# Side-chain changes in a minibinder against an EcoEI R C-terminal domain protein

The target was an EcoEI R protein C-terminal domain-containing protein from Streptomyces, possibly a single domain of it. Its binding site was a largely nonpolar helical surface, edged by charged residues and a loop.

Target sequence: MPEQNESGHKLAGRLYATMRVLKSLTEPSGPKPAGDEELTGQDSPRERVQALKLDLFNDLVATVQKGRHAKAVDEMFRAMPALVPRQSVAFDKNLGERGLAEFNAGYRAQLADLKEAFPELVE

The starting binder had 64 residues, forming two helices joined by a short loop: MKKIIKKLIKLMKKQFNRIFELMDIVTKNDGDEEDFIKFLKEFSKFMKDFDLLKKLVKLDKELQ

The two are predicted to dock like this:
């Protein structure tokens, strides 16, 4: 569960990680990890999230129809509202150095939490 | 059964797109409570239909 006082950039990173994992659950060759690589670039969290949204619905439907990971998908998607940053500067603005560092911290923390909660998603 | 599932998926796609529109509004308005409540309501509608989709897909497989 994210901390009550987590920064908006860190929450956005957690949201992004969750969406990356959800999207990866339909990969035909098995899960391509939402990798633990350091994220780079200045794209705003909104831009990163919008890029993942494009196919996410189709991926969710496909996961349900195949019957795989139904519990994990349900729990991760239900958790998403708590990860929505409620600060426009944290979501809409291009990331500066500090913002990117916080975004990455959230991303990596969420991946770690998801690996612990759903070990079957770890390669 | 597949026709009902297709209709539900079509409805859910609209709900899914609406959820992200509401998310954008929440973030743009710095987490306004009324906007967040609208977001949660639409999210809840989607989750109810998602649960229904899971049930219908399971039933469809049992009928095959």
């Amino acid at each position: 569960m994210p901390e009550q006082n987590e920064s908006g950039h860190k929450l956005a990173g957690r949201l992004y990680a969750t969406m990356r994992v959800l999207k990866s659950l339909t990969e035909p060759s098995g899960p391509k990890p939402a990798g633990d690589e350091e994220l780079t670039g200045q794209d705003s969290p909104r831009e990163r999230v919008q890029a993942l949204k494009l196919d996410l619905f189709n991926d969710l439907v496909a996961t349900v129809q195949k019957g795989r990971h139904a519990k994990a998908v349900d729990e991760m998607f239900r958790a998403m509202p708590a990860l929505v940053p409620r600060q426009s500067v944290a979501f809409d603005k291009n990331l500066g150095e500090r913002g990117l560092a916080e975004f990455n911290a959230g991303y990596r923390a969420q991946l770690a939490d998801l690996k612990e909660a759903f070990p079957e998603l770890v390669e | 059964m597949k026709k009902i599932i297709k209709k539900l998926i079509k409805l859910m796609k609209k709900q899914f797109n609406r959820i992200f529109e509401l998310m954008d509004i929440v973030t743009k308005n710095d987490g306004d409570e009324e906007d967040f409540i609208k977001f949660l309501k639409e999210f809840s509608k989607f989750m109810k239909d998602f649960d229904l989709l899971k049930k219908l897909v399971k039933l469809d497989k049992e009928l095959q």

All structures and outcomes were computed rather than measured, so binding was only predicted. Every mutation was made in the binder, and each candidate was built from and compared with the current lead, initially the starting design.

(1) F16L+T27V+M47H altered both helices. F16 had lain against target L56, F57, L60 and F77, T27 had hydrogen-bonded to target R46 and S88, and M47 had touched target F77 and R78. With these mutations, the predicted hold on the target loosened. H47 kept its partners, but V27 lacked the hydrogen bonds and L16 reached only target F57, perhaps underfilling a nonpolar patch.

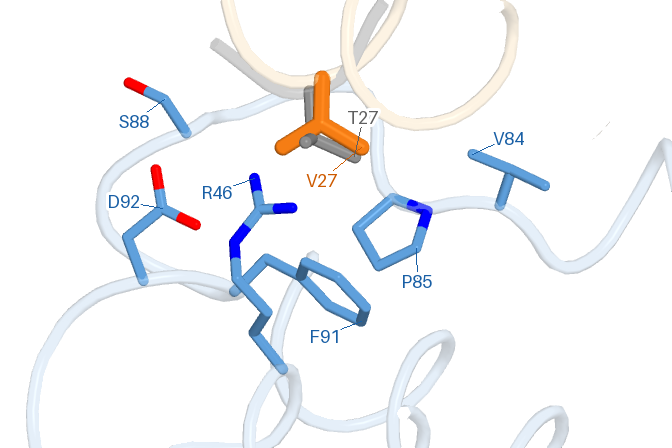
T27V near target R46, S88 and F91, with the old side chain gray, the new one orange and target residues blue. The close-ups each come from a single predicted structure, whose polar contacts are dashed; the text counts only contacts that most of the models share.

(2) N17K+F39L+F43L+K61R replaced hydrogen-bond partners of target K53 and Q65, and two rings that together covered target F77, R78, P81 and V84. In simulations, this candidate bound far less favorably than the current lead. R61 kept its bond, but K17 had no stable partner, L39 grazed target V84 and L43 retained only target P81. Reduced nonpolar coverage probably contributed.

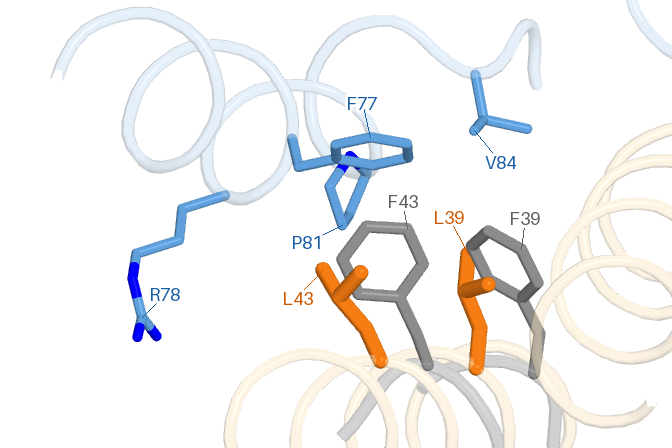
F43L and F39L beside target F77, P81 and V84.

(3) In F20Y+T27V+K28E+F46Y, the original rings had touched target M19 and K53 (F20) and F57 and F77 (F46), while T27 and K28 had met target R46. The set improved predicted binding and became the current lead. Y20 hydrogen-bonded to the backbone of target V49, V27 nestled against target P85, S88 and F91, and Y46 kept its partners. E28 removed a positive charge beside target R46, so relieved repulsion may have helped alongside the packing.

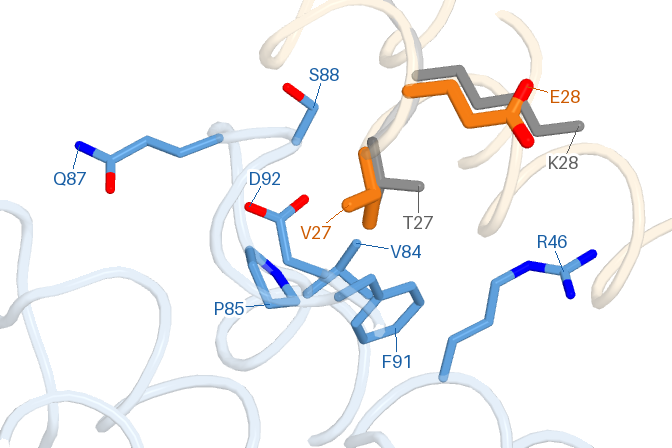
T27V and K28E near target R46, P85, S88 and F91.

(4) Y20L+M23W+K54D changed the tyrosine bonded to target V49, the methionine against target M19 and V84, and the lysine paired with target D74. The modelled hold weakened sharply, and no reliable pose emerged. Tryptophan may have crowded the site, and aspartate may have repelled target D74.

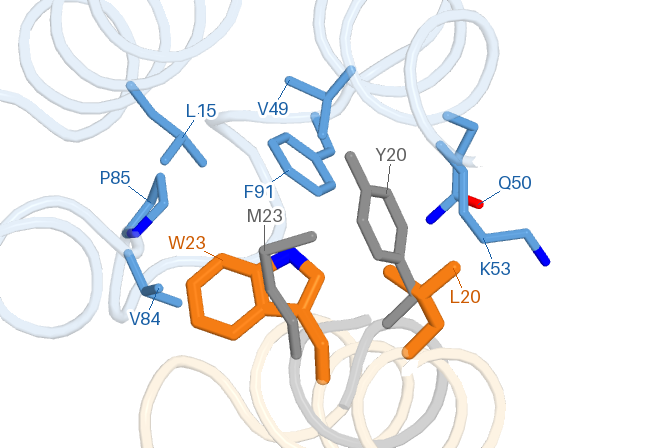
Y20L and M23W, overlaid on the earlier pose, near target L15, K53 and V84.

(5) I9V+V27T+K54Q altered contacts with target F57 and V61 (I9), the target loop (V27), and target V64 and D74 (K54). The simulated complex was much less favorable than the current lead's. T27 regained its bond to target R46 and Q54 bonded to the backbone of target A70, but these positions no longer touched target F57, P85 or V64. The hydrogen bonds apparently did not compensate for lost packing.

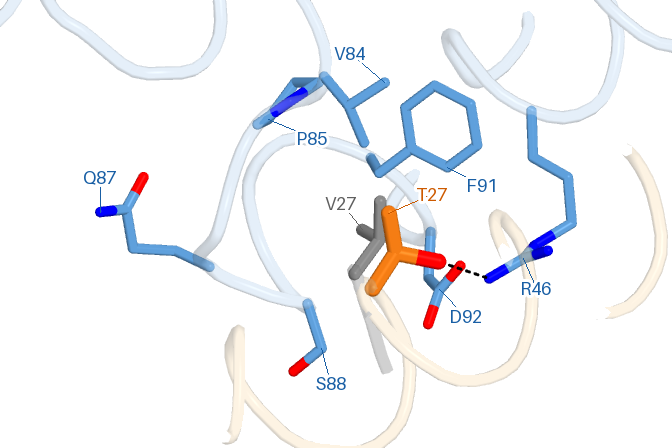
V27T beside target R46, P85 and F91.

(6) Before F16Y+D24E+V27A, F16 had touched target K53, L56, F57 and F77, D24 had paired with target R46, and V27 had rested on the target loop. The mutations severely impaired predicted binding. The binder shifted, leaving E24 against target L54 while Y16 and A27 only brushed the surface. Disturbing both anchors near the end of the first helix may have let it slide.

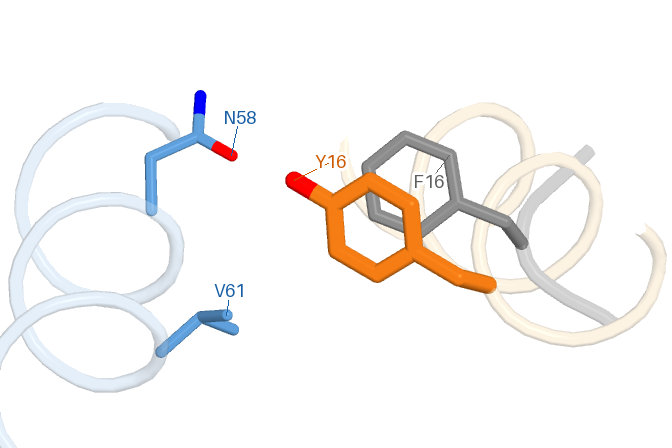
F16Y near target N58 and V61, with the old binder overlaid on the new pose.

(7) F16I+D30E+D51A replaced the same ring, an aspartate hydrogen-bonded to target S88, and another paired with target R78. The predicted grip slackened greatly, leaving the binder's placement uncertain. Losing aromatic packing and a salt bridge together was a plausible cause.

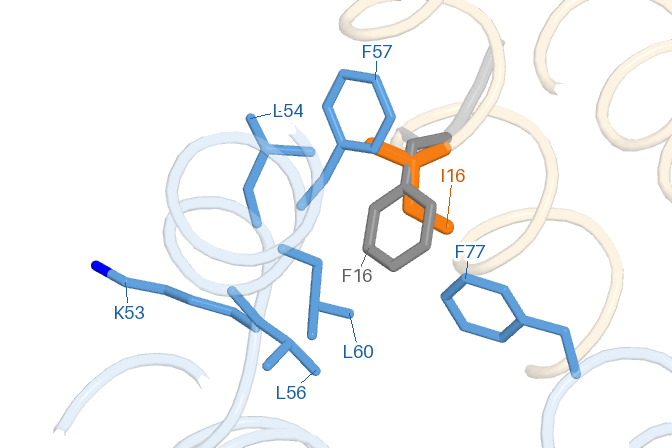
F16I among target K53, L56, F57 and F77.

(8) V26I+F36H+F43A changed residues resting on target V84 (V26), R86 (F36), and F77 and P81 (F43). In the model, this candidate bound far less favorably and had no dependable pose. Alanine probably could not fill the space left by F43.

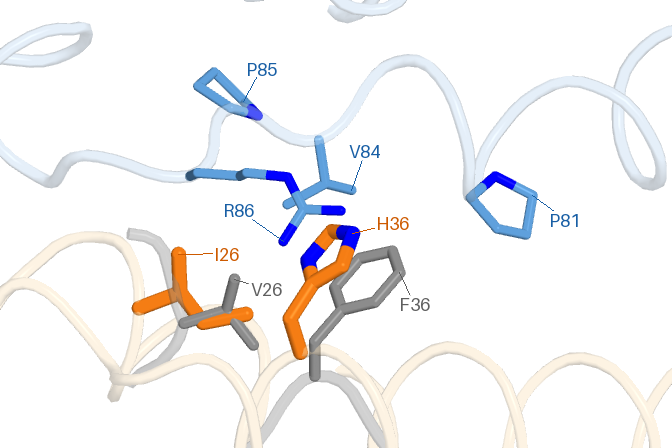
V26I and F36H near target P81, V84 and R86.

(9) Y20Q+V26Y+F36L+D51E involved partners of target V49, V84, R86 and R78, respectively. Together they greatly impaired computed binding. Q20 bonded to the backbone of target L54 and Y26 to that of target P85, while L36 and E51 kept their partners. However, binder D24 lost its salt bridge to target R46, suggesting that new contacts came at the expense of established ones.

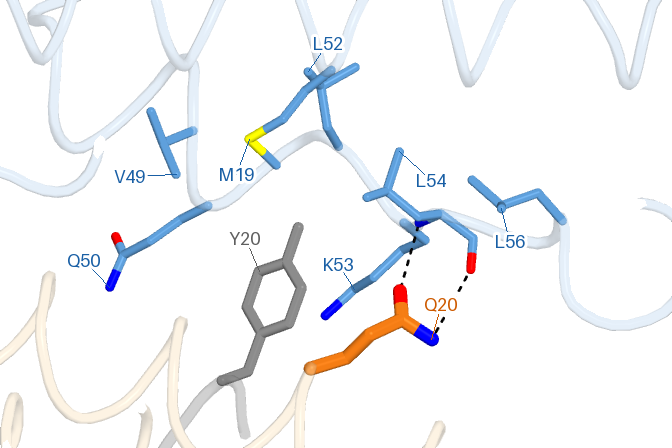
Y20Q near target V49, K53 and L54.

(10) In F39Y+L53F+K54V, F39 had covered target P81 and V84, L53 had touched target V64, and K54 had paired with target D74. The predicted hold tightened, making this the current lead. Y39 kept its contacts, F53 spread across target V61, V64 and Q65, and V54 met target A70. Broader nonpolar packing seemingly outweighed losing both the salt bridge and the hydrogen bond from binder Y20.

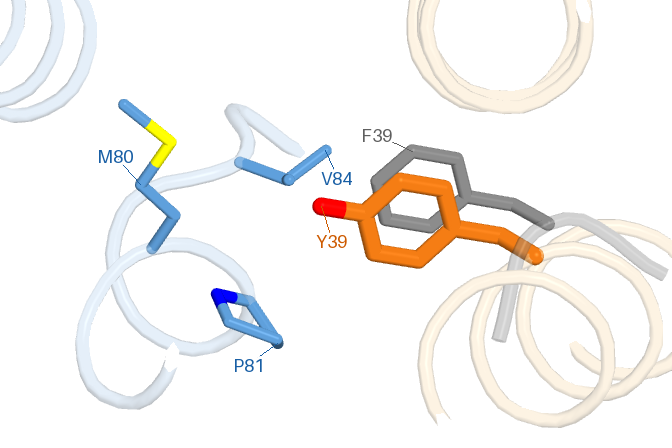
F39Y beside target M80, P81 and V84.

(11) I5L+E28P+F36T replaced two residues with only glancing contacts and the ring lying on target R86. The candidate bound much less favorably in simulations, with no trustworthy pose. Proline may have distorted the end of the first helix, and threonine offered less surface to the arginine.

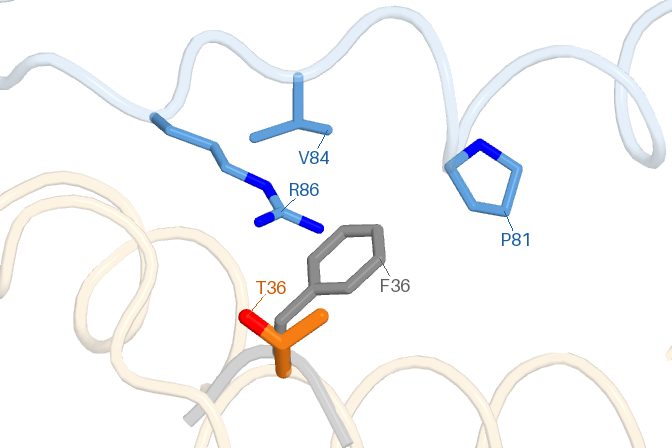
F36T near target P81, V84 and R86.

(12) I5L+Y20N+F36Q+M47F altered a marginal contact with target Q65, rings against target K53 and R86, and a methionine on target D74, F77 and R78. The set strongly impaired predicted binding. N20 still touched target K53, Q36 hydrogen-bonded to target R86, and F47 reached target P81. The cost may have arisen nearby, where binder V27 lost its backbone bond and binder F43 left target F77.

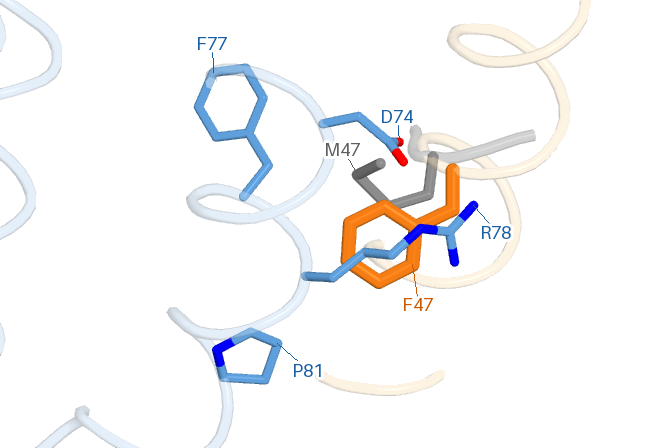
M47F among target D74, F77, R78 and P81.

(13) I5Y+I9Q+F53V changed the peripheral I5 and two residues that jointly covered target F57, V61, V64 and Q65. The computed hold loosened markedly, and the binder could not be placed reliably. A polar glutamine and a short valine probably suited this nonpolar patch poorly.

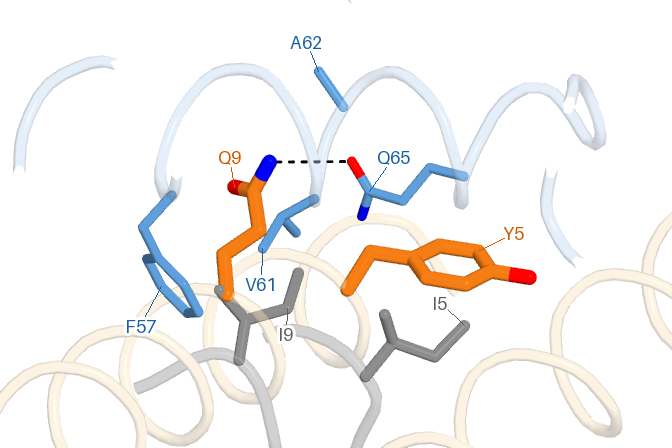
I9Q and I5Y near target F57, V61 and Q65.

(14) Before V27Y+F36Q+F50E, V27 and F36 had lain along the target loop, and F50 against target V73, D74 and F77. Simulated binding was far less favorable than for the current lead, and the pose was unresolved. Glutamate near the acidic target D74 was one likely liability, and tyrosine's bulk another.

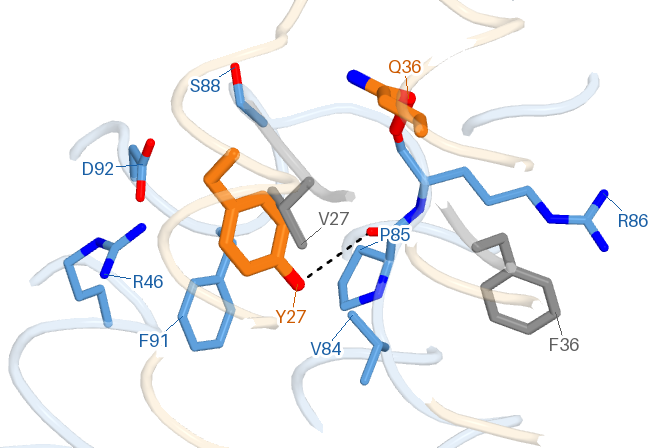
V27Y and F36Q near target R86, S88 and F91.

(15) Y20R+D30E+F53L+V54A changed partners of target K53, S88, V64 and A70, respectively. Predicted binding suffered heavily, and no convincing arrangement was found. Arginine may have repelled target K53 while the smaller side chains thinned the second helix's packing.

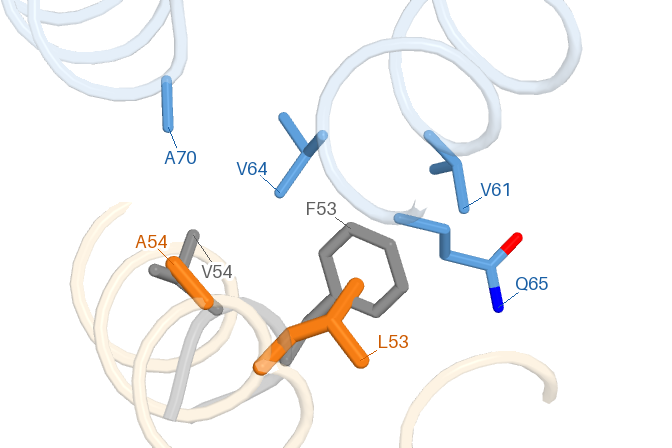
F53L and V54A beside target V61, V64, Q65 and A70.

(16) Y20I+D24E+F43M+F53V replaced the aspartate paired with target R46 and the rings on target K53 (Y20), P81 (F43) and V64 (F53). The expected hold became much weaker, with no well-defined pose. Removing three aromatic side chains at once probably sacrificed too much contact surface.

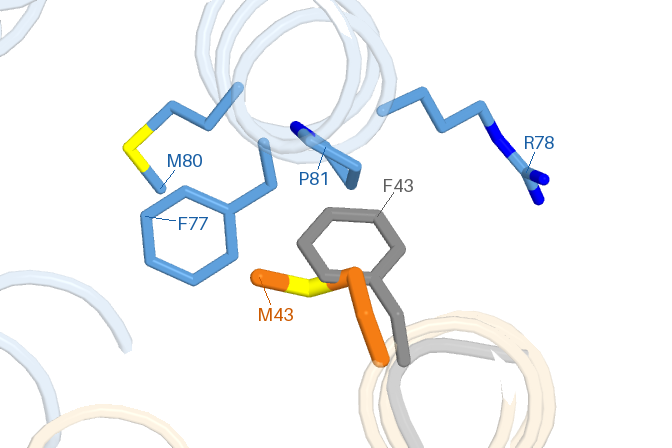
F43M among target F77, M80 and P81.

(17) In D24L+L40F+F43I, D24 had paired with target R46, L40 had touched target P81, and F43 had spanned target F77, M80 and P81. The modelled complex was less favorable than the current lead's. L24 could not form the salt bridge, and F40 and I43 reached only target P81. Two backbone bonds with the target at R86 and S88 also disappeared, which likely added to the loss.

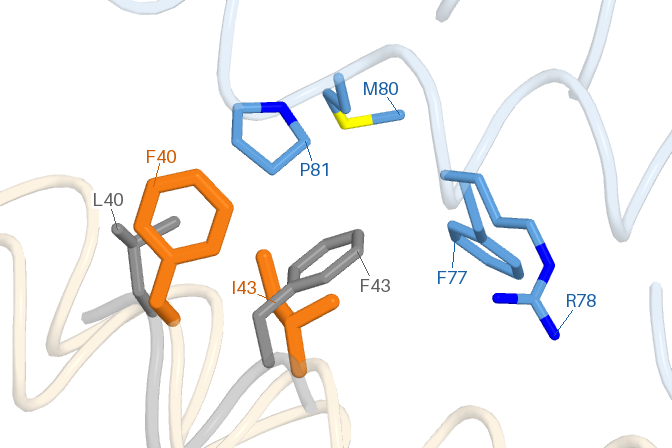
F43I and L40F near target F77, M80 and P81.

(18) G31S+L40D+V57I altered the glycine bonded to the backbone of target R86, and residues against target P81 and Q65. The combination greatly impaired modelled binding. S31 still bonded to target R86 and I57 stayed on target Q65, but D40 scarcely reached target P81 and binder V27 lost its backbone bond. A charge beside the nonpolar proline, or reduced loop flexibility, may have been responsible.

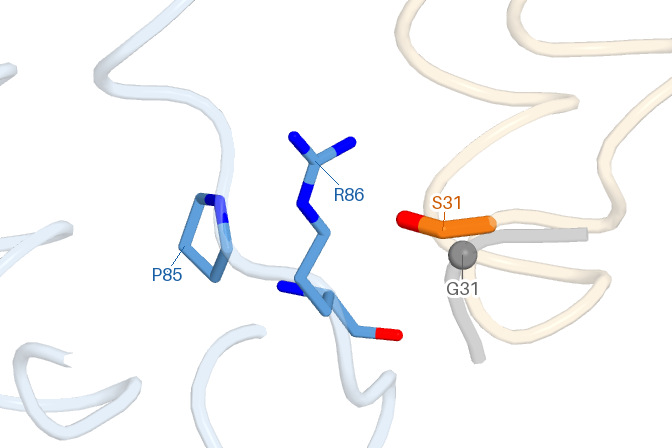
G31S beside target P85 and R86.

(19) Before F16Y+Y20F+D51R, F16 had touched target K53, F57 and F77, Y20 had touched target K53, and D51 had paired with target R78 while lying near target D74. The predicted hold tightened, and the candidate became the current lead. Y16 kept its packing and hydrogen-bonded to the backbone of target K53, F20 regained target M19, and R51 paired with target D74, although near target R78. Any of these could have helped. F16Y had also appeared in candidate 6, so the accompanying mutations apparently mattered.

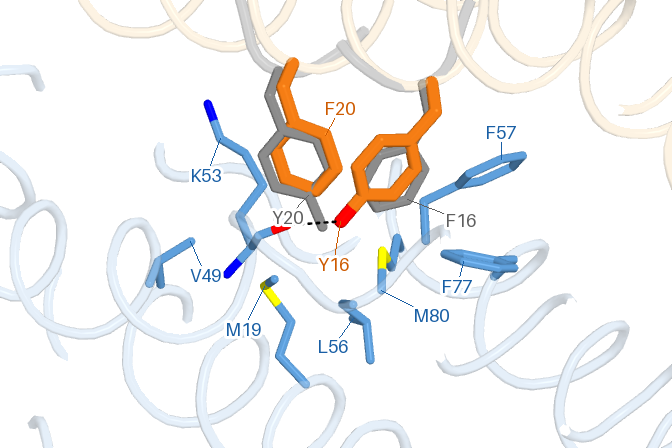
F16Y and Y20F among target M19, K53, F57 and F77.

Candidate 19 was the best design overall, with predicted binding far better than at the start. It carried F16Y+T27V+K28E+F39Y+F46Y+D51R+L53F+K54V, position 20 having returned to phenylalanine.

Final sequence: MKKIIKKLIKLMKKQYNRIFELMDIVVENDGDEEDFIKYLKEFSKYMKDFRLFVKLVKLDKELQ

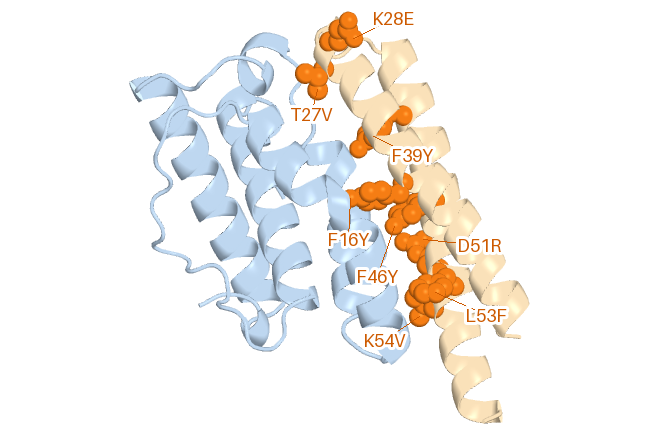
The final complex, with the target pale blue, the binder pale orange and side chains that differ from the start as orange spheres.

Because mutations were always combined, preferences at single positions remained inferences. The predictions favored a broad aromatic face, with binder positions 16, 20 and 46 covering target M19, K53, F57 and F77, positions 36, 39 and 43 around target P81, V84 and R86, and positions 50 and 53 around target V64. Nonpolar binder residues I9, M23, V27, L40 and M47 filled in around these rings. The favored polar anchors were binder D24 opposite target R46, and D30 and G31 against target S88 and R86. Binder position 51 could pair with either target D74 or R78, whereas the salt bridge from binder position 54 was dispensable.

The predictions disfavored combinations that replaced phenylalanine or tyrosine with other residue types at binder positions 16, 20, 36, 43 or 53, put acidic side chains at 40 or 50, or altered D24, D30 or G31. New hydrogen bonds accompanied better predicted binding only when the aromatic packing was preserved.